The target was Prp, a ribosomal processing cysteine protease from Eubacteriales, and the binder was an antibody Fv, its heavy and light chains each numbered sequentially.

Target sequence: MIDIIFYTKNDKKYSFECSGHAGYSDYGNDIVCSAVSALVINCINSINELTDSKTKLDSDDENGGYLKFEVESALSSDVSILIESLYLGLNEIKKNYNNYIDLHIEEV

Starting design: VH: QVKLQQSGAEFVKAGASVKLSCKTSGYEFLASITHWVKQSPGQGLEWIGEIAPFFGRTNYNQKFKGKATLTVDKSSSTAYMHLNSLTSEDSAVYYCTSFFLLIFSWGQGTTVTVSS VL: DIELTQSPLSLPVSLGDQASISCTSSQSLLLEIGLNALHWYLQKPGQSPKLLIYTASNRASGVPDRFSGSGSGTDFTLKISRVEAADLGIYFCSQSLKIPITFGGGTKLEIK

Predicted starting complex, target first:
Amino acid sequence: MIDIIFYTKNDKKYSFECSGHAGYSDYGNDIVCSAVSALVINCINSINELTDSKTKLDSDDENGGYLKFEVESALSSDVSILIESLYLGLNEIKKNYNNYIDLHIEEV
Amino acid sequence: QVKLQQSGAEFVKAGASVKLSCKTSGYEFLASITHWVKQSPGQGLEWIGEIAPFFGRTNYNQKFKGKATLTVDKSSSTAYMHLNSLTSEDSAVYYCTSFFLLIFSWGQGTTVTVSS
Amino acid sequence: DIELTQSPLSLPVSLGDQASISCTSSQSLLLEIGLNALHWYLQKPGQSPKLLIYTASNRASGVPDRFSGSGSGTDFTLKISRVEAADLGIYFCSQSLKIPITFGGGTKLEIK
Repeated sequence: MIDIIFYTKNDKKYSFECSGHAGYSDYGNDIVCSAVSALVINCINSINELTDSKTKLDSDDENGGYLKFEVESALSSDVSILIESLYLGLNEIKKNYNNYIDLHIEEV
Repeated sequence: QVKLQQSGAEFVKAGASVKLSCKTSGYEFLASITHWVKQSPGQGLEWIGEIAPFFGRTNYNQKFKGKATLTVDKSSSTAYMHLNSLTSEDSAVYYCTSFFLLIFSWGQGTTVTVSS
Repeated sequence: DIELTQSPLSLPVSLGDQASISCTSSQSLLLEIGLNALHWYLQKPGQSPKLLIYTASNRASGVPDRFSGSGSGTDFTLKISRVEAADLGIYFCSQSLKIPITFGGGTKLEIK
């Protein structure tokens, strides 16, 4: 199962955190893994290439299965739209593959 | 269309090691799961293992634990398979295959020939 | 491990014939999301396996509609409505439901 947490400040999403569970691998998990990966990578790349925002990406390269992305600068409307677009896509995956992805929002 | 480019044929002596490579595009590399498959003459296809570079997950067929080691280089969009302590039983064609959204795409294969 | 049994092992045909290849799994390949994790490949001499059918019944891009896949759970069939010379080679089924990924033993489609 993939766990995703979006962090909000004043109801605006500025960060997200992804982790994959160590466990059984099956075709459904691999489908969801590739779909989530594509959406997350596109969101990160779009923010970095299409906006001037300062961002931070932390990953656990040693153990894998973890990354955290955070916008460090003031949250512009174009960055906010890109993060909301990611949330929309992940929520649609969750609706169709409920047992493979867990999606949460936490206000800080 | 996904294109996977595998490294060239290897001709090595028994006891040596080889490192095989499989390169794809940066976006598709990170978003996909790379699998490795062995095809021995007359023995069909055997799955060796998988590596998911975005999540860093690696899984091996128990038969190949200790023989094969899977790694990635994210900056060059390249997956690697290291085969150690080669014997004539390791002479085979080795494929990489990329899984992305229901589809397996295959490289051209790398022939490994182990001489005594 | 999930075992796949293909039948027949060799299938001699004349060009223009219909061909049918069976793959039986030791476990159900049906996911709760409604997909079967079973795939069909053709391997011609000196070439890598080429994906023909994914998820039991979906043709891969560029695969002619004379190829069709059917079945669910444990029993799967690949059909070729009119065999052409380009269709000759070894056909494999493969399951990707659980690791280790496994393959059928192959069916050689050849001229009588």

The site ran from target S25 through D26, Y27, D30 and I31, along a helical face bearing S34, S37, A38 and I41. Beside it lay target residues 59 to 67 and, elsewhere on its edge, Y97 to Y100. All structures and binding outcomes here were computed, and none was measured in the lab.

A quick pass on heavy E50Q with light T55W predicted far weaker binding than the start. Heavy E50, in CDR-H2, had hydrogen-bonded to target S25 while sitting near the like-charged D30, and light T55 had rested against target Y27. No reliable pose emerged. Tryptophan may have crowded the tyrosine, but the two effects could not be separated.

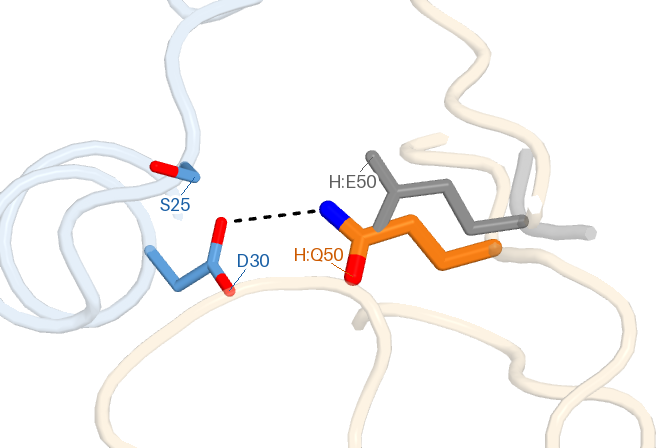
Heavy E50Q by target S25 and D30, with the old side chain gray, the new one orange and target residues blue. These views use one predicted model apiece and draw its polar contacts as dashes; the text goes by what most predictions agree on, which may be fewer bonds.

Once heavy L101I and light L97W were considered, binding was expected to stay level with the start. In CDR-H3, isoleucine kept the backbone hydrogen bond to target S34 but lost leucine's packing on S34 and A35. Light W97 lost a backbone bond to target Y27 and only grazed the surface. These losses seemed tolerable, but neither change was kept.

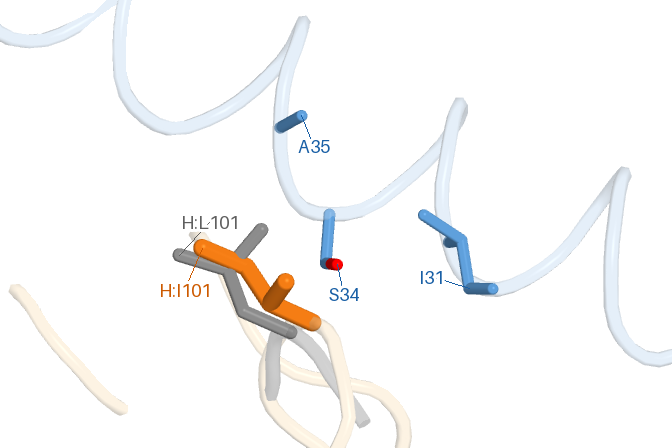
Heavy L101I with target I31, S34 and A35.

Heavy F54Q with light T55V: predicted binding deteriorated sharply, and the complex could not be placed with confidence. Heavy F54, in CDR-H2, had covered target S37, V40, I41 and L67, a largely nonpolar patch that probably suited glutamine poorly. Light T55V also removed a hydroxyl beside target Y27 and may have contributed.

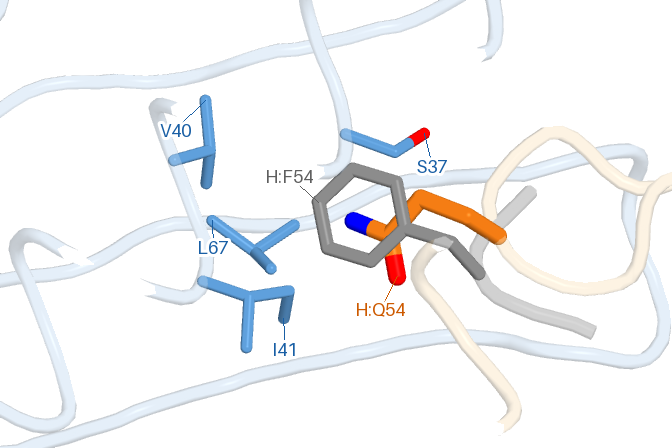
Heavy F54Q with target S37, V40, I41 and L67.

When heavy F54K and heavy L101P were introduced, modelled binding was greatly weakened, again without a dependable pose. Lysine brought a charge to the same nonpolar patch. Proline, lacking an amide hydrogen and restricting the backbone, could have disturbed the bond from heavy 101 to target S34. Either might have sufficed.

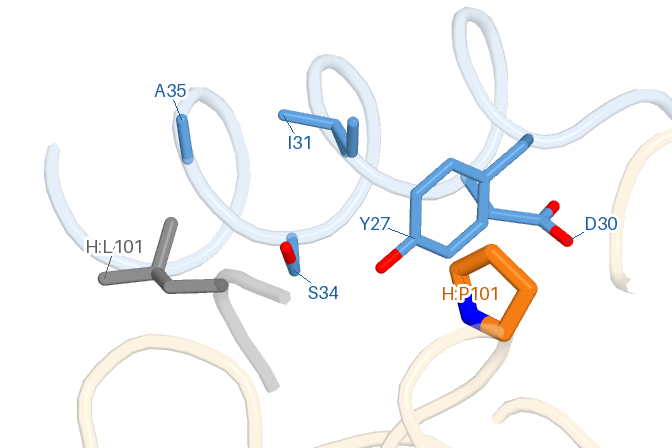
Heavy L101P, laid onto the earlier design's pose, with target Y27, D30, I31, S34 and A35.

It seemed that heavy I33N with heavy E50T left predicted affinity far lower. Heavy I33, in CDR-H1, had packed against target D30, and the shorter threonine might not have reached target S25 as glutamate had. With no trustworthy pose, the cause stayed uncertain, and the start remained the best design so far.

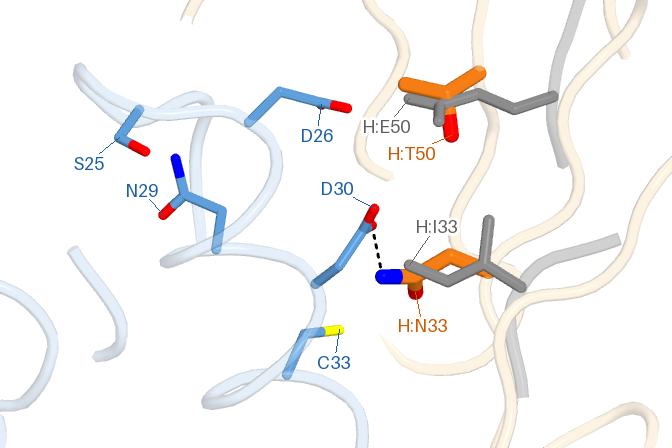
Heavy I33N and E50T with target S25, D26, N29, D30 and C33.

A first look at heavy F55Y with light A37P predicted weaker binding. Both kept their contacts: heavy 55 packed on target I2 and C33 and bonded to the G65 backbone, while light 37 lay against target Y27. However, heavy F100 lost target A38, and heavy L101 lost A35 and its bond to S34. Heavy A31 gained a bond to that serine, apparently too little compensation.

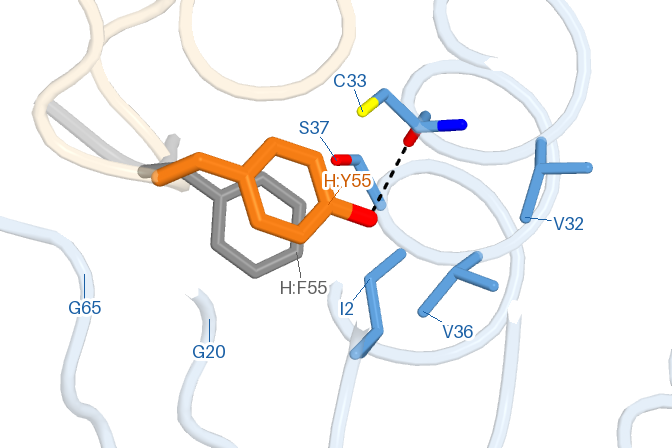
Heavy F55Y with target I2, G20, V32, C33, V36, S37 and G65.

With heavy G56V and heavy L102Q in place, binding was expected to increase over the start. Valine, like glycine, only skimmed the target loop around G64. Glutamine kept the backbone bond to target Y27 and the packing on I31, but stopped packing on Y27. Elsewhere, heavy F55 reached target C18, light S96 traded packing on target Y27 for a backbone bond, and heavy Y27 let go of target A38. The gain may have come from this resettling, and both changes were carried forward.

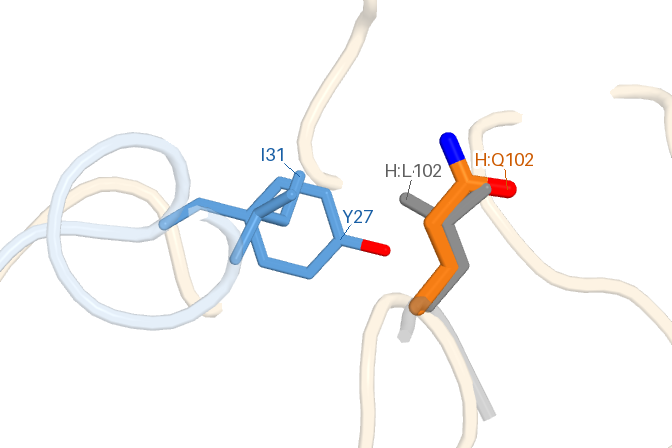
Heavy L102Q with target Y27 and I31.

Heavy V56H with heavy F100N: predicted binding fell below the best design so far. Histidine gained packing on target D61, but asparagine barely reached S34, where phenylalanine had covered both S34 and A38. The backbone bond to target S34 again passed from heavy L101 to heavy A31. Losing a broad nonpolar face against the helix plausibly outweighed the new contact.

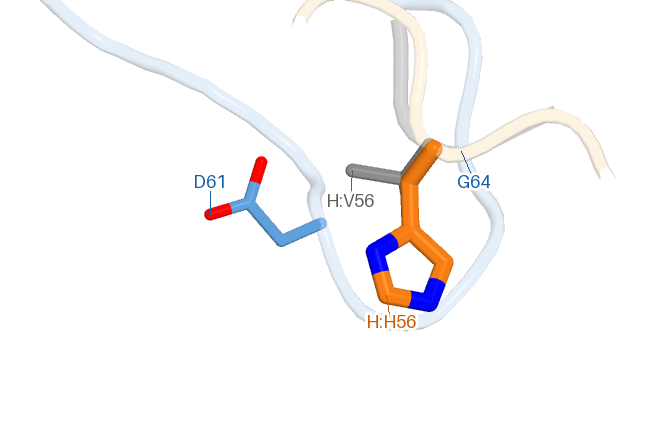
Heavy V56H with target D61 and G64.

When light E32D and light S96A were introduced, modelled binding improved. In CDR-L1, glutamate had hydrogen-bonded to target N99, and aspartate reached Y100 as well, perhaps because its shorter side chain placed the carboxylate better. In CDR-L3, alanine packed on target Y27 in place of serine's backbone bond. Heavy Y27 also regained its bond to the target A38 backbone. The pair joined the best design so far.

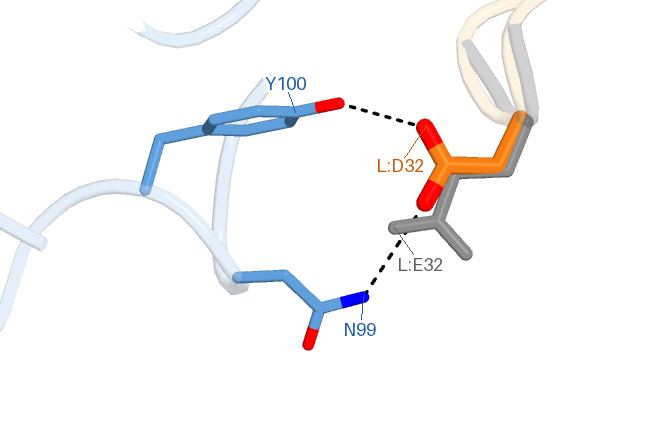
Light E32D with target N99 and Y100.

Heavy A31Y with heavy F99V appeared to leave predicted affinity lower. Tyrosine extended the packing at heavy 31 from target S37 and A38 to I41, while valine kept only D30 of the Y27, D30 and I31 surface that phenylalanine had covered. The pose shifted: heavy Y27 lost target A38 and I41, and heavy F54 moved from target S37 toward S59, G65 and Y66. Added bulk at one position and lost bulk at the other could both have displaced it.

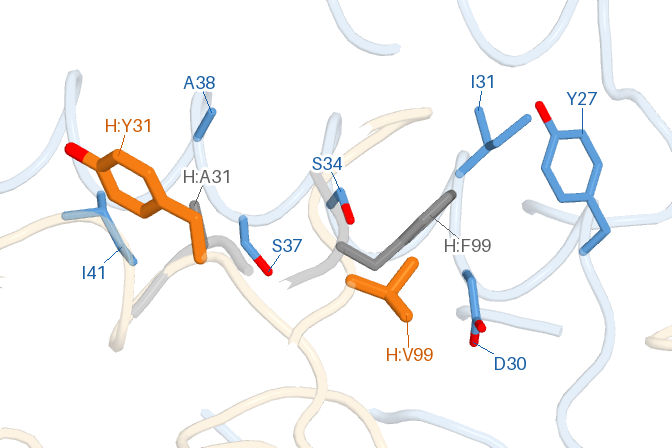
Heavy A31Y and F99V with target Y27, D30, I31, S34, S37, A38 and I41.

A quick pass on heavy R57L with heavy F100H suggested no real shift in predicted binding. Leucine gave up the salt bridge to target D30 and packed on H21 and A22, while heavy H35 picked up a hydrogen bond to D30. Heavy H100 only brushed target S34. The new contacts may have offset the losses, so neither old residue looked indispensable, though both stayed.

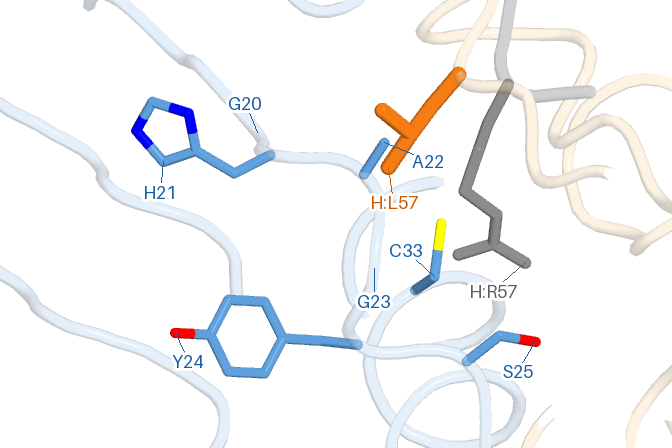
Heavy R57L with target G20, H21, A22, G23, Y24, S25 and C33.

Once heavy Q102G and light L31D were considered, binding was expected to decrease. Glycine retained the backbone bond to target Y27 but had no side chain to lay on I31. Aspartate lost leucine's packing on target Y27, and neighboring light D32 lost its bonds to target N99 and Y100. An extra acid in this loop may have been a poor match for the aromatic ring.

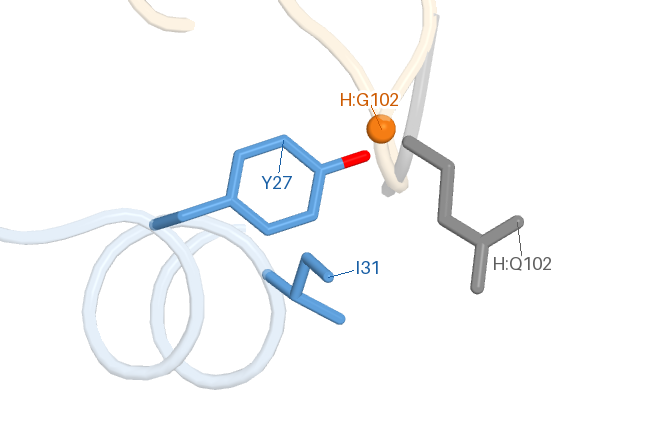
Heavy Q102G with target Y27 and I31.

Heavy F54L with heavy I103P: predicted binding improved over the best design so far. Leucine no longer touched target V40 but kept S37, I41 and L67, preserving the nonpolar character that glutamine and lysine had lacked. Proline packed on target Y27, where isoleucine had made no steady contact. Heavy H35 bonded to target D30, heavy F55 reached target L67 and light A96 bonded to the target Y27 backbone, although heavy Q102 and light L97 lost their holds around that tyrosine. Both changes were kept, with the credit unresolved.

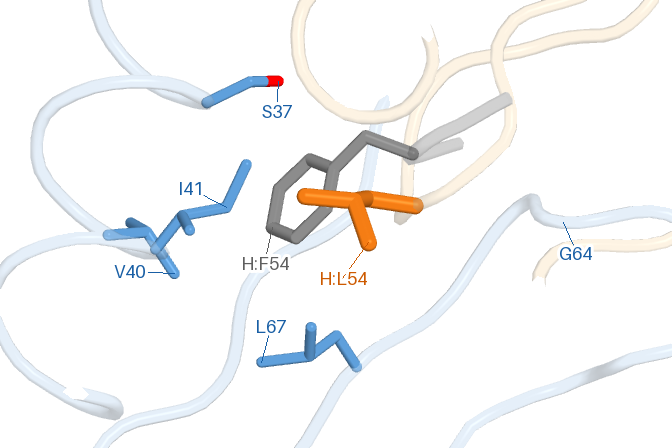
Heavy F54L with target S37, V40, I41, G64 and L67.

When heavy T58L and heavy F99K were introduced, modelled binding was much weaker. Heavy 58 had no steady target contact in either form. Lysine made a salt bridge to target D30 and a backbone bond to S34, but gave up the ring's packing on Y27, D30 and I31, and heavy H35 lost its bond to D30. Pairing charges apparently could not replace that aromatic cover.

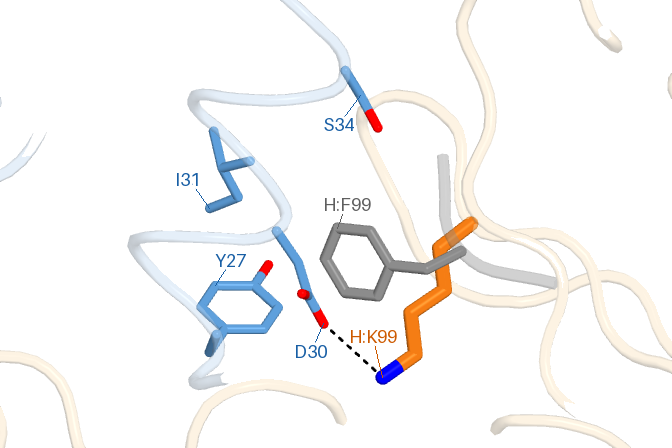
Heavy F99K with target Y27, D30, I31 and S34.

It seemed that heavy A31S with heavy F99I left predicted affinity far lower. Serine made a backbone bond to target S34 and kept A38, but lost S37. Isoleucine, like valine earlier, packed only on target D30, and heavy F100 slipped off target A38. Every replacement of heavy F99 had lost target Y27 and I31, suggesting that the ring mattered, although each came with another change.

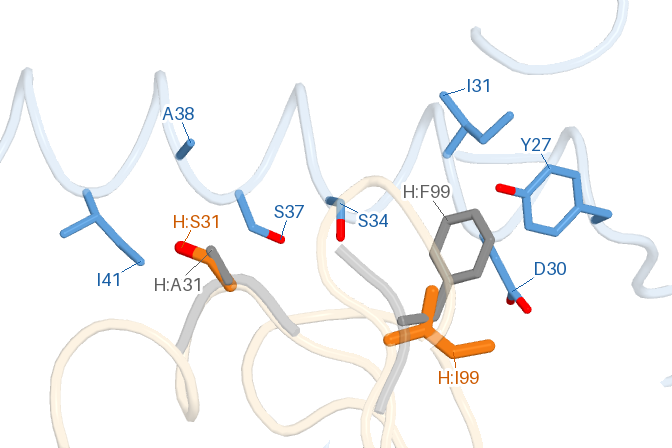
Heavy A31S and F99I with target Y27, D30, I31, S34, S37, A38 and I41.

A first look at heavy E50K with light I33P predicted essentially unchanged binding. Lysine turned the like-charge pairing with target D26 and D30 into salt bridges. Proline, however, lost isoleucine's packing on target Y97, and light D32 lost its bond to target N99. A gain in one chain may have cancelled a loss in the other, and neither change was adopted.

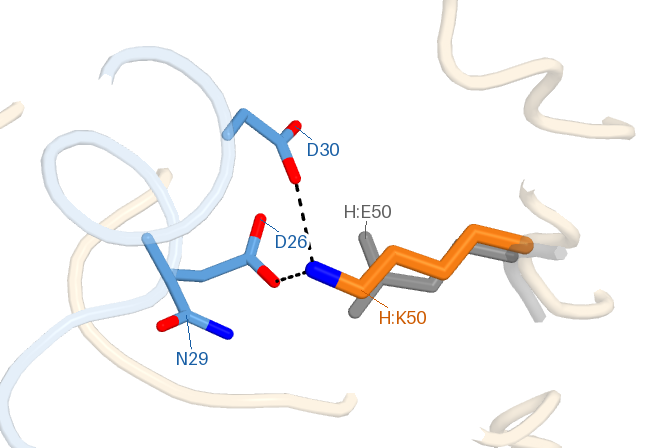
Heavy E50K with target D26, N29 and D30.

With heavy F100W and light I101V in place, binding was expected to decrease. Despite its size, tryptophan only grazed target S34 and lost A38, while heavy P103 and light L31 both came off target Y27. Light 101 barely met target D26 in either form. The larger ring probably fitted the helix face less well than phenylalanine.

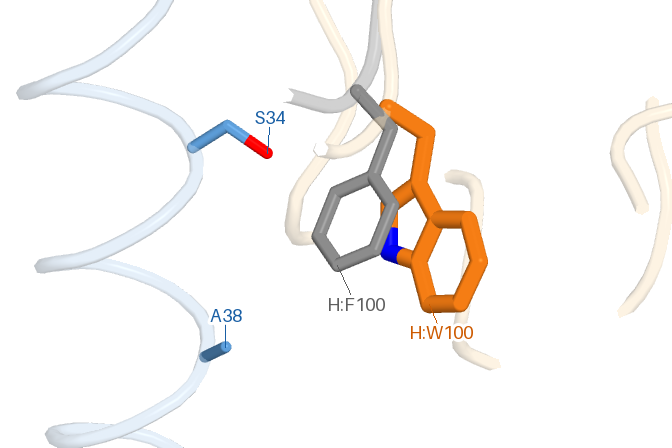
Heavy F100W with target S34 and A38.

Heavy L30I with heavy V56I: predicted binding fell below the best design so far. Heavy 30 packed on target I41 before and after, and heavy I56 gained packing on target D61, but heavy L54 lost target I41. The contacts explained little beyond that. As with histidine, reaching D61 from heavy 56 came with no net benefit.

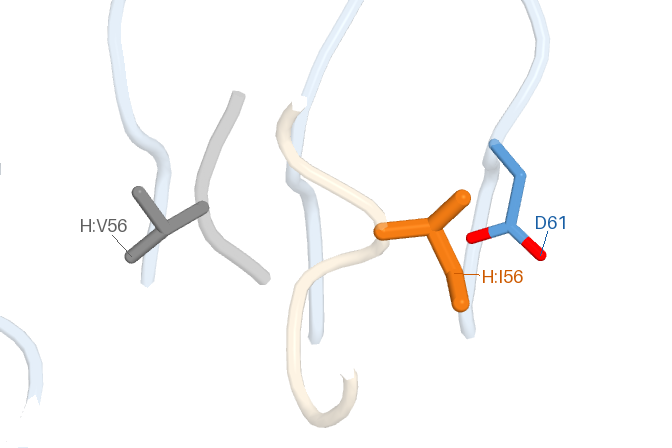
Heavy V56I near target D61, with the old binder laid onto the new pose.

The best design overall came from round 13 and carried heavy F54L, G56V, L102Q and I103P with light E32D and S96A. Its modelled interface was confident, and it was predicted to bind far better than the start.

Final design: VH: QVKLQQSGAEFVKAGASVKLSCKTSGYEFLASITHWVKQSPGQGLEWIGEIAPLFVRTNYNQKFKGKATLTVDKSSSTAYMHLNSLTSEDSAVYYCTSFFLQPFSWGQGTTVTVSS VL: DIELTQSPLSLPVSLGDQASISCTSSQSLLLDIGLNALHWYLQKPGQSPKLLIYTASNRASGVPDRFSGSGSGTDFTLKISRVEAADLGIYFCSQALKIPITFGGGTKLEIK

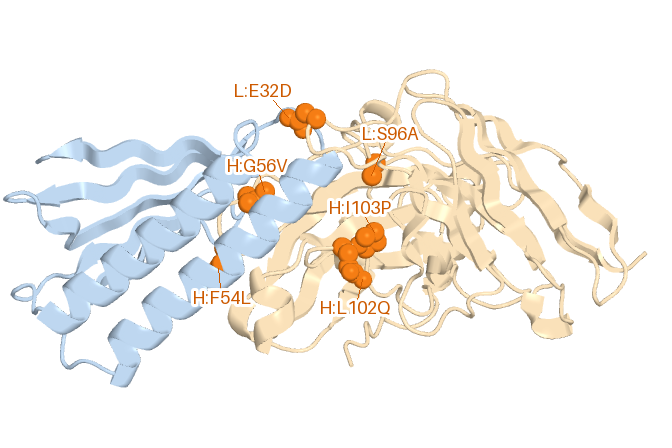
The whole final complex, with the target pale blue, the binder pale orange and side chains that differ from the start as orange spheres.

Since all changes came in pairs, preferences at single positions remained inferences. The predictions favored enclosing target Y27 with heavy F99 and P103 and light L31, H39, T55 and A96, with phenylalanine at heavy 99 also covering target D30 and I31. Along the target helix, they favored a small alanine at heavy 31, phenylalanine at heavy 100, and leucine or isoleucine at heavy 101 with its backbone bonded to target S34. The patch around target I41 and L67 suited nonpolar residues, namely leucine or phenylalanine at heavy 54 and phenylalanine at heavy 55. Polar partners fitted best at target D30, served by heavy H35 and R57, and at target N99 and Y100, served by a short acid at light 32.

The predictions argued against polar or charged residues at heavy 54, aliphatic or charged ones at heavy 99, asparagine or tryptophan at heavy 100, proline at heavy 101 and an acid at light 31. New salt bridges brought no predicted gain when packing was lost alongside them.